# Reshaping a nanobody against Curtobacterium ferrous iron transport protein A

The target, ferrous iron transport protein A from Curtobacterium: MTDPDLPTTGPSQAALARARALAALDGAELGDRLVVRAHDGDGARDALGELTDRTADTVTIATRRGPVTVRRSDVVAAKPVPPPPPRRARRSEVEPSS

The starting binder, a 123-residue nanobody: QVQLVESGGGLVQAGGSLRLSCAASGRTSGINLMAWFRQAPGKEREFVAAVLRSGTTVYADSVKGRFTISRDNAKNTVFLQMNSLKPEDTAVYYCAARDPSDYYSSSFSDGYWGQGTQVTVSS

The two are predicted to dock like this:
């Protein structure tokens, strides 16, 4: 039995990912898009959407399935999602929401 | 346009202590995340600890309980108190910082880095 010793996420990498995530959440403005991974029971779940609220202990992400409030203590990772590219000028298409 | 200068490295016996400092200068007003990394010979650079402007800290498991990171926001200085040092802590220690305005990047490779300070722990 060999022990694979090249994990994709080691303990040092997990700590770094959490540090980056907390910094990204602190730097975000309301309305910014993010993906936030957080502990959920014995696993983890992603919340993708706009930051709509924050407190000292939580952030709230407006996802397609509704708002999700995440405790900062549960955050594993987070990244900003770039804004969608500007729409090209094409008439008769559905306009983007403002 | 941010410069980071580390100090406080040196030679210490196992079980001893050192305190590293990192002073940031230049355009520092946007700096939220400051961190220490280290690189031992023949190994990849690894994360050690980070502190946010809020005071929130994160540690790698290998240093929890032995190292304490702190910062003085007024002086834009971050410190690493290293206690109970072991020979495996021998490395060049680097200070790093990220500007929150670059939040589309998830990497410190685009941030600011100091020149490093050597820590050598003798057995």
């Amino acid at each position: 039995m060999t022990d694979p010793d090249l994990p994709t996420t080691g303990p040092s990498q997990a700590a770094l990912a959490r540090a980056r995530a907390l910094a990204a959440l602190d730097g975000a403005e309301l309305g910014d898009r993010l993906v936030v991974r957080a502990h959920d029971g014995d696993g983890a779940r992603d919340a993708l959407g706009e930051l709509t609220d924050r407190t000292a202990d939580t952030v709230t992400i407006a996802t397609r399935r509704g708002p999700v409030t995440v405790r900062r203590s549960d955050v594993v990772a987070a990244k900003p999602v770039p804004p969608p590219p500007p729409r090209r000028a094409r008439r008769s298409e559905v306009e983007p929401s403002s | 346009q941010v410069q980071l200068v580390e100090s406080g490295g040196g030679l210490v016996q196992a079980g001893g202590s050192l305190r590293l400092s990192c002073a940031a200068s230049g355009r520092t007003s946007g700096i939220n995340l400051m961190a220490w990394f280290r690189q031992a010979p023949g190994k990849e650079r690894e994360f050690v600890a980070a502190v946010l402007r809020s005071g929130t800290t994160v540690y790698a498991d290998s240093v929890k309980g032995r190292f304490t990171i702190s910062r003085d926001n007024a002086k834009n200085t971050v410190f690493l108190q290293m206690n109970s040092l072991k020979p495996e802590d021998t490395a060049v220690y680097y200070c790093a910082a990220r500007d929150p305005s670059d939040y589309y990047s998830s990497s410190f490779s685009d941030g600011y880095w100091g020149q490093g300070t050597q820590v050598t722990v003798s057995s």

The site centred on a target helix that presented Ala15, Leu16, Ala19, Arg20, Leu22 and Ala23, with Pro80 on a nearby strand. The nanobody met it with all three CDR loops and part of its framework. Residues are numbered sequentially along each chain, not by an antibody scheme.

Every structure and outcome here was computed by prediction, and none was measured. Each candidate was built on and compared with the template, meaning the best design so far.

## 1. p.Thr56Leu

As I read the prediction, p.Thr56Leu in CDR2 was a loss for binding. The binder's threonine had only grazed target Leu22, whereas the leucine packed against it, and binder Leu52 gained a contact with target Asp26. Pairing two leucines looks chemically sensible, so the contacts did not explain the loss. The starting design remained the template.

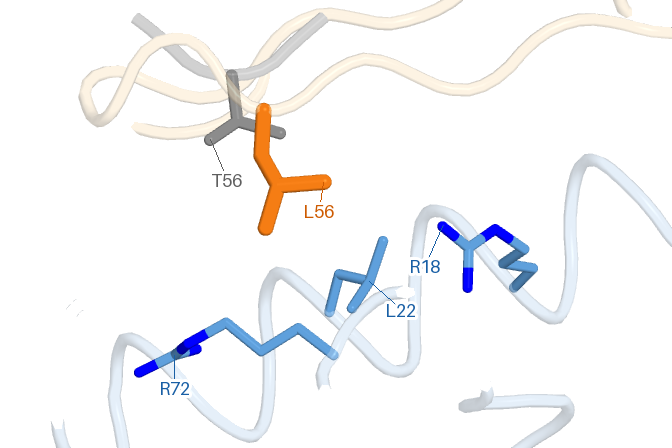
The p.Thr56Leu substitution beside target Arg18, Leu22 and Arg72, with the old side chain gray, the new one orange and target residues blue. Only one of the repeated predictions is pictured each time, with dashes for its possible hydrogen bonds; some don't hold up in repeat predictions, and the text doesn't count them.

## 2. p.Asn32Asp, p.Leu52Arg and p.Ser107Gly

Given p.Asn32Asp, p.Leu52Arg and p.Ser107Gly, the binder was expected to bind far worse. In the template, binder Asn32 lay at the edge of target Ala23 and Asp26, Leu52 rested on target Leu22, and Ser107 brushed target Arg20. The candidate could not be placed reliably and was dropped. An acid near Asp26 or a charge against Leu22 could have hurt, but the effects were not separable here.

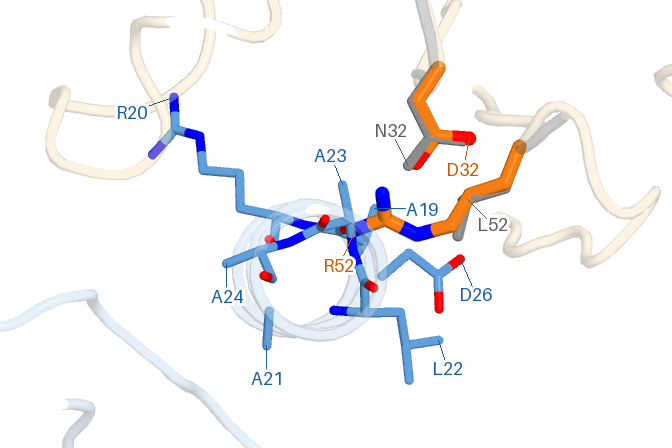
The p.Leu52Arg and p.Asn32Asp substitutions laid onto the template's pose, near target Ala19 to Ala24 and Asp26.

## 3. p.Phe108Trp

What p.Phe108Trp did to predicted binding was reduce it sharply. The binder's CDR3 phenylalanine had packed against target Leu16, but with tryptophan no dependable arrangement emerged. Both side chains are aromatic, so I suspect the larger double ring did not fit. The template was unchanged.

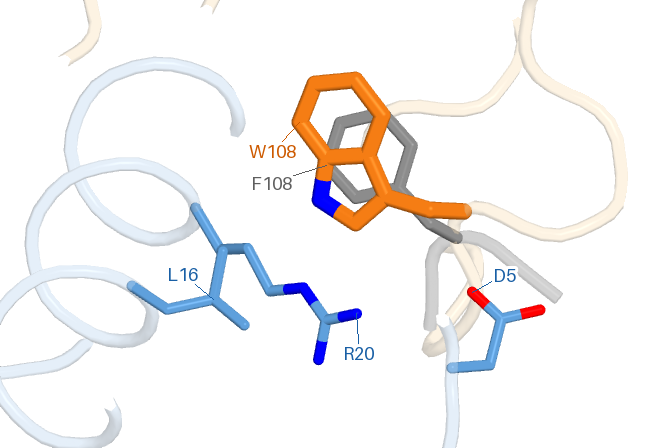
The p.Phe108Trp substitution with target Asp5, Leu16 and Arg20.

## 4. p.Asn32Lys

Taken alone, p.Asn32Lys in CDR1 was predicted to bind much less tightly than the template. The binder's asparagine had lightly touched target Ala23 and Asp26. Lysine might have paired with that aspartate, yet the complex became too uncertain to read. Perhaps the position needed a short, neutral side chain, so Asn32 stayed.

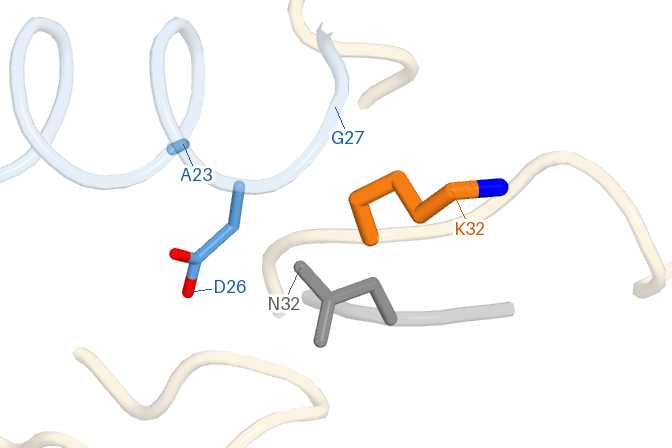
The p.Asn32Lys substitution near target Ala23, Asp26 and Gly27.

## 5. p.Leu52Arg

With p.Leu52Arg by itself, computed binding dropped steeply. The binder's leucine had made a hydrophobic contact with target Leu22, and the arginine version had no trustworthy pose. A long, charged side chain probably suited that greasy patch poorly. This rejected substitution could by itself account for the result of candidate 2.

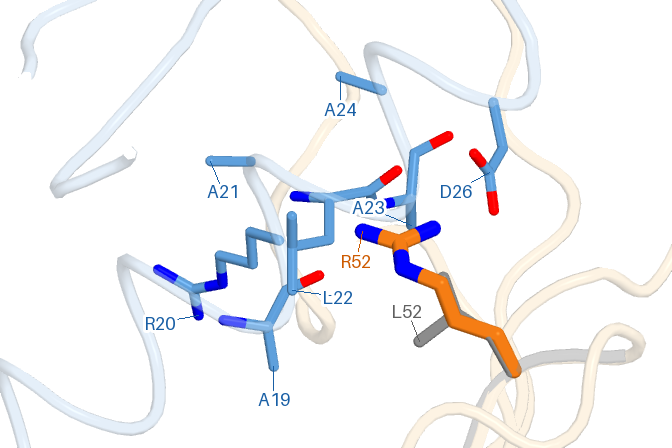
The p.Leu52Arg substitution laid onto the template's pose, alongside target Ala19 to Ala24 and Asp26.

## 6. p.Tyr103Phe

The p.Tyr103Phe form gripped the target about as tightly as the template in the model. The binder's CDR3 tyrosine had leaned on target Pro80. Without the hydroxyl, the ring also reached target Ala24, Ala28 and Leu34. The broader hydrophobic contact brought no clear advantage, and the substitution was not kept.

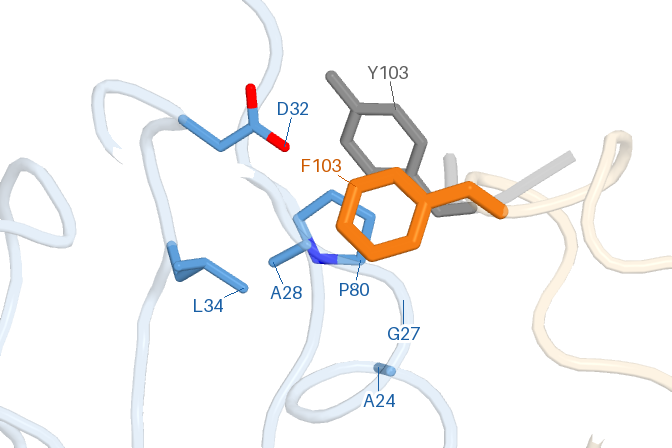
The p.Tyr103Phe substitution among target Ala24, Gly27, Ala28, Asp32, Leu34 and Pro80.

## 7. p.Phe108Tyr

To my eye, p.Phe108Tyr was a non-event for predicted binding. The binder's ring traded target Leu16 for Arg20, and binder Leu33 lost its packing on target Ala19. Those shifts may have roughly cancelled. Set against tryptophan, the result suggested that a single ring fitted here with or without a hydroxyl. The template kept Phe108.

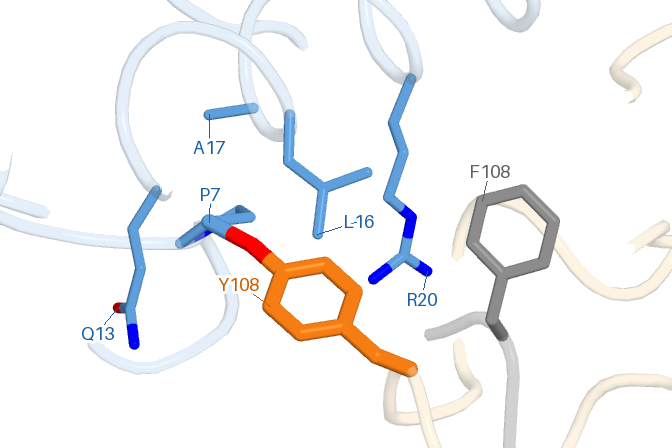
The p.Phe108Tyr substitution with target Pro7, Gln13, Leu16, Ala17 and Arg20.

## 8. p.Ala50Tyr, p.Ser54Thr and p.Phe108Ser

Once given p.Ala50Tyr, p.Ser54Thr and p.Phe108Ser, the binder was predicted to bind far worse. Binder Ala50 and Ser54 had just reached target Ala19 and Asp26, respectively, while Phe108 covered target Leu16. No convincing complex formed, and the set was discarded. Tyrosine may have crowded the helix, or serine may have left Leu16 uncovered, but neither was tested alone.

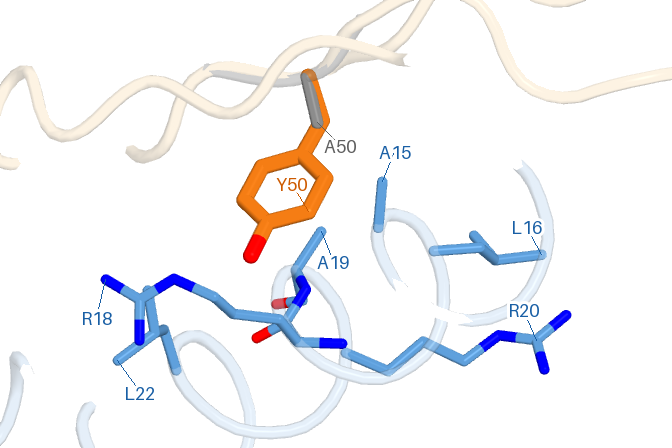
The p.Ala50Tyr substitution laid onto the template's pose, near target Ala15, Leu16, Arg18, Ala19, Arg20 and Leu22.

## 9. p.Tyr103Thr

The effect of p.Tyr103Thr on modelled binding was essentially nil. The binder's small threonine kept only a trace of the tyrosine's contact with target Pro80. Since neither adding nor removing packing had mattered much, the ring at position 103 apparently contributed little. The template stood.

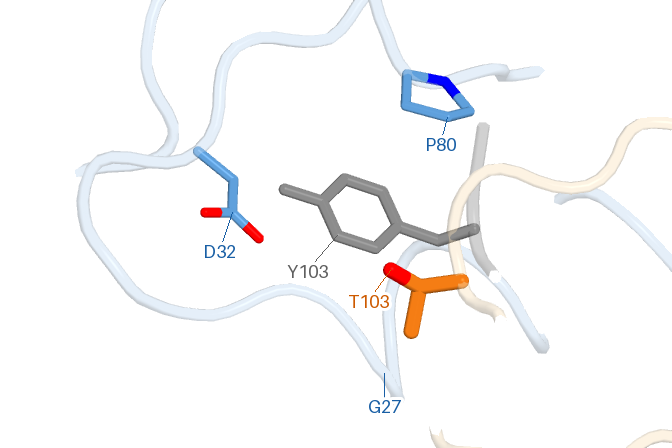
The p.Tyr103Thr substitution near target Gly27, Asp32 and Pro80.

## 10. p.Asn32Lys, p.Leu52Met and p.Tyr104Leu

Taken together, p.Asn32Lys, p.Leu52Met and p.Tyr104Leu were expected to bind much less tightly than the template. Besides altering the binder residues facing target Asp26 and Leu22, they removed a ring that had rested on target Pro80 and Pro82. The pose was unreliable and the candidate was set aside. Lys32 had done as badly alone, so little could be learned about the other two.

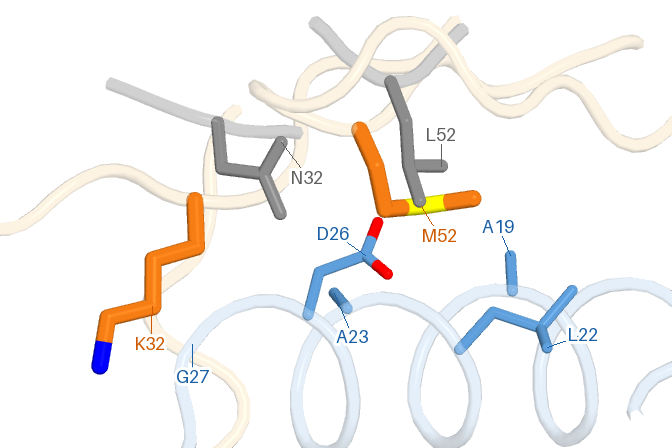
The p.Leu52Met and p.Asn32Lys substitutions with target Ala19, Leu22, Ala23, Asp26 and Gly27.

## 11. p.Leu52Arg, p.Ser106Gly and p.Phe108Tyr

With p.Leu52Arg, p.Ser106Gly and p.Phe108Tyr, predicted binding fell a long way. Binder Ser106 had made a backbone hydrogen bond to target Arg20, but whether glycine preserved it was unknowable without a credible pose. Tyr108 had been tolerated alone and Arg52 had not, which made the arginine against target Leu22 the likeliest cause. None of the three was retained.

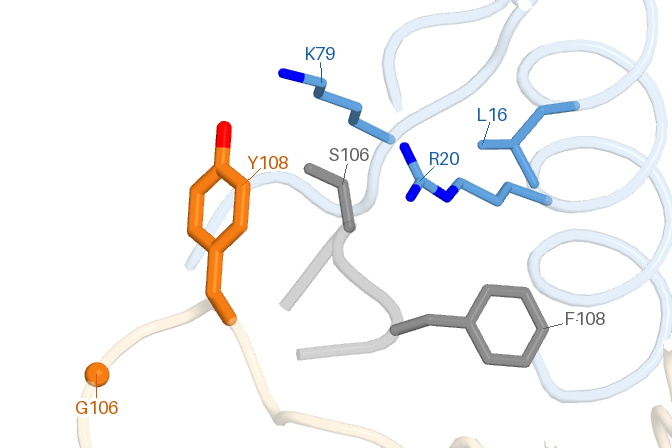
The p.Phe108Tyr and p.Ser106Gly substitutions laid onto the template's pose, with target Leu16, Arg20 and Lys79.

## 12. p.Leu33Ile

The p.Leu33Ile form held the target less tightly in the model. Like the binder's leucine, isoleucine sat on target Ala19 and Ala23. Binder Phe47 even gained a contact with Ala19, and Ser54 a hydrogen bond to target Asp26, so the contacts gave no reason for the decline. Branching closer to the backbone may have been awkward, and Leu33 stayed.

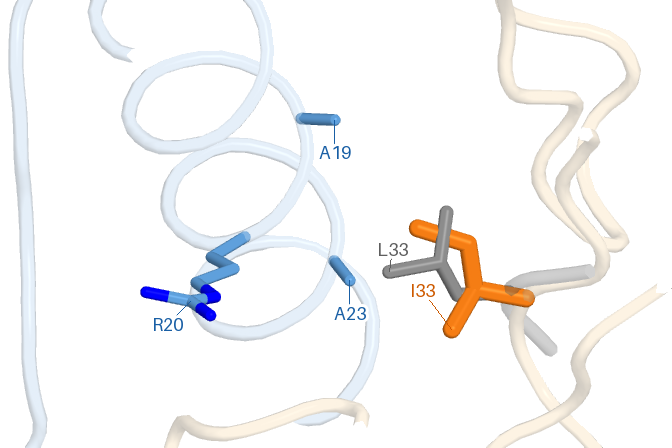
The p.Leu33Ile substitution against target Ala19, Arg20 and Ala23.

## 13. p.Asn32Trp, p.Leu52Phe and p.Tyr104Ile

By my reading, p.Asn32Trp, p.Leu52Phe and p.Tyr104Ile together were a large predicted loss. They put bulky rings where smaller binder residues had met target Leu22, Ala23 and Asp26, and took away the ring on target Pro80 and Pro82. The position of the binder became uncertain. Crowding along the helix was plausible, though no single substitution could be blamed, and all were dropped.

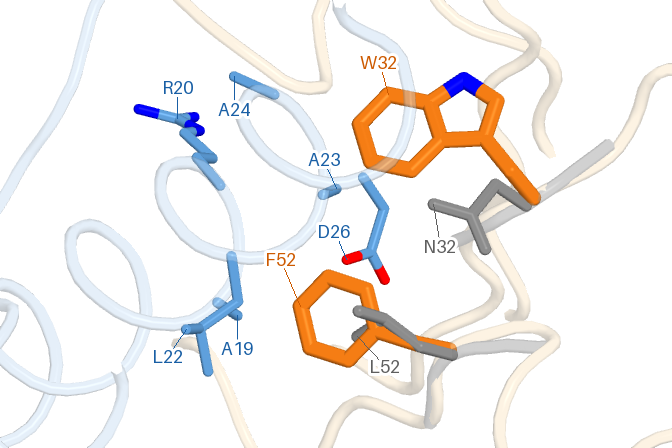
The p.Leu52Phe and p.Asn32Trp substitutions laid onto the template's pose, by target Ala19, Arg20, Leu22, Ala23, Ala24 and Asp26.

## 14. p.Ser54His

Given p.Ser54His in CDR2, the binder was expected to bind much as before. Its serine had skimmed target Asp26, whereas histidine packed against it, as binder Leu52 now did too. Simply covering a charged side chain probably offered little. The starting design was still the template.

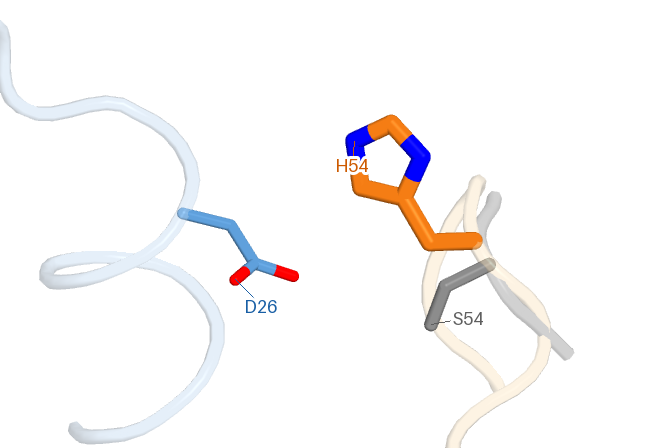
The p.Ser54His substitution next to target Asp26.

## 15. p.Tyr103Arg

What p.Tyr103Arg did to computed binding was improve it. In place of the tyrosine's packing on target Pro80, the binder's arginine formed a salt bridge with target Asp32. Phenylalanine and threonine had changed little here, so the gain likely came from a long, positive side chain reaching a polar partner. This candidate became the template.

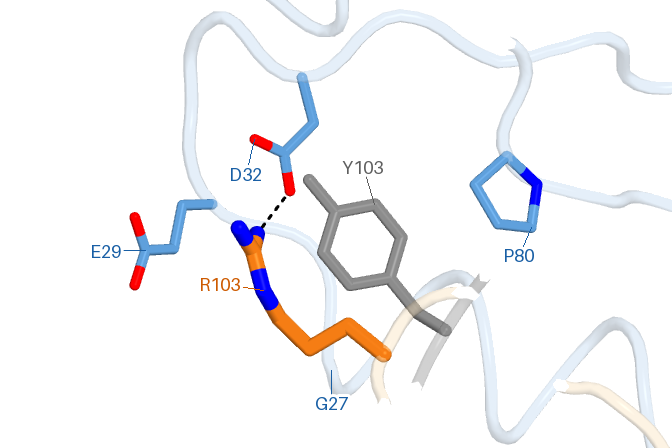
The p.Tyr103Arg substitution with target Gly27, Glu29, Asp32 and Pro80.

## 16. p.Arg98Glu

Added to the new template, p.Arg98Glu was predicted to bind more tightly. The binder's CDR3 arginine had made no consistent contact, and the glutamate merely brushed target Ala23, too little to explain the gain. Reversing the charge may have suited a helix carrying the target's Arg20. Glu98 was carried forward with Arg103.

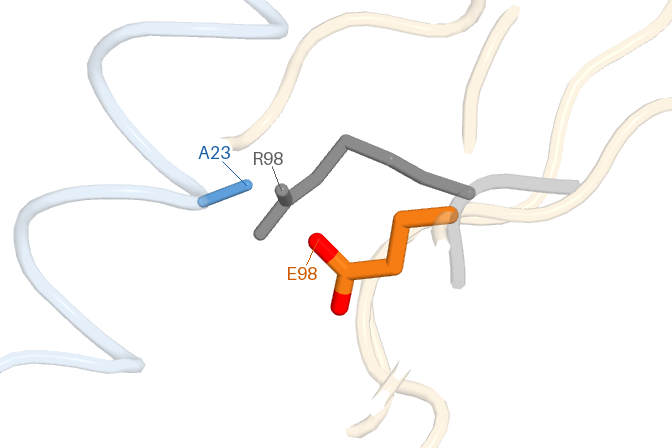
The p.Arg98Glu substitution near target Ala23.

## 17. p.Pro100Arg, p.Asp102Arg and p.Gly111Ser

With p.Pro100Arg, p.Asp102Arg and p.Gly111Ser, modelled binding rose. None of these CDR3 positions had held a stable contact, and binder Arg100 and Ser111 still made none. Arg102, however, formed a backbone hydrogen bond to target Arg20, and binder Glu98 gained a salt bridge to the same residue. The loop may have settled differently, but the credit could not be divided. All three were kept.

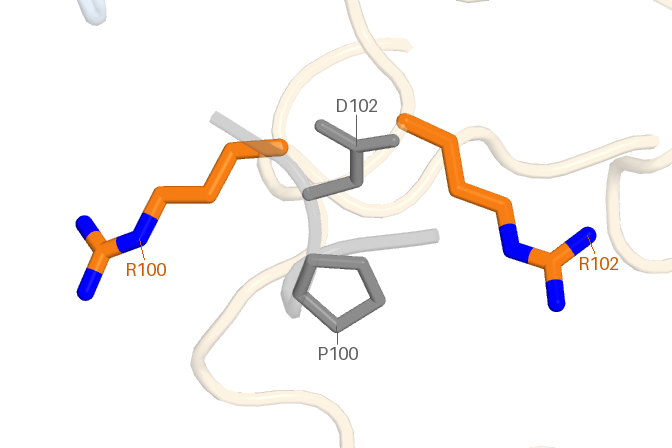
The p.Asp102Arg and p.Pro100Arg substitutions, with the previous binder laid onto the new pose and no target residue close enough to be drawn.

## The final design

Candidate 17 was the best overall, carrying p.Arg98Glu, p.Pro100Arg, p.Asp102Arg, p.Tyr103Arg and p.Gly111Ser, all in CDR3. It was predicted to bind far better than the starting design, with a confidently modelled interface.

Its sequence: QVQLVESGGGLVQAGGSLRLSCAASGRTSGINLMAWFRQAPGKEREFVAAVLRSGTTVYADSVKGRFTISRDNAKNTVFLQMNSLKPEDTAVYYCAAEDRSRRYSSSFSDSYWGQGTQVTVSS

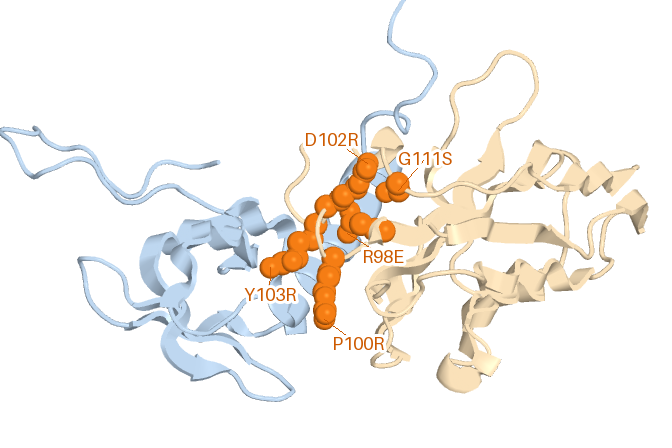
The whole final complex, with the target pale blue, the binder pale orange and side chains that differ from the start as orange spheres.

## What this target wants

The predictions favored a close hydrophobic fit along the target helix. Binder Phe37, Phe47 and Phe108 covered target Leu16, and Phe47 also made a backbone hydrogen bond to target Ser12. Binder Val58 met target Ala15 and Ala19, Leu33 met Ala19, Arg20 and Ala23, and Leu52 met Leu22 and Ala23. Beside the helix, binder Tyr104 rested on target Leu34 and Pro80.

Around that core, they favored well-placed polar partners. Target Arg20 took a salt bridge from binder Glu98 and backbone hydrogen bonds from Arg102 and Ser105, while target Asp26 hydrogen-bonded to binder Asn32. Arginine was preferred at binder position 103, although in the final model it packed on target Ala24 and Gly27 and bonded to the Gly27 backbone instead of bridging to Asp32.

The predictions argued most strongly against lysine at binder position 32, arginine at 52 and tryptophan at 108, and also against isoleucine at 33 and leucine at 56. Extra packing alone brought no computed gain. They favored leaving the hydrophobic core intact and tuning the charges of CDR3.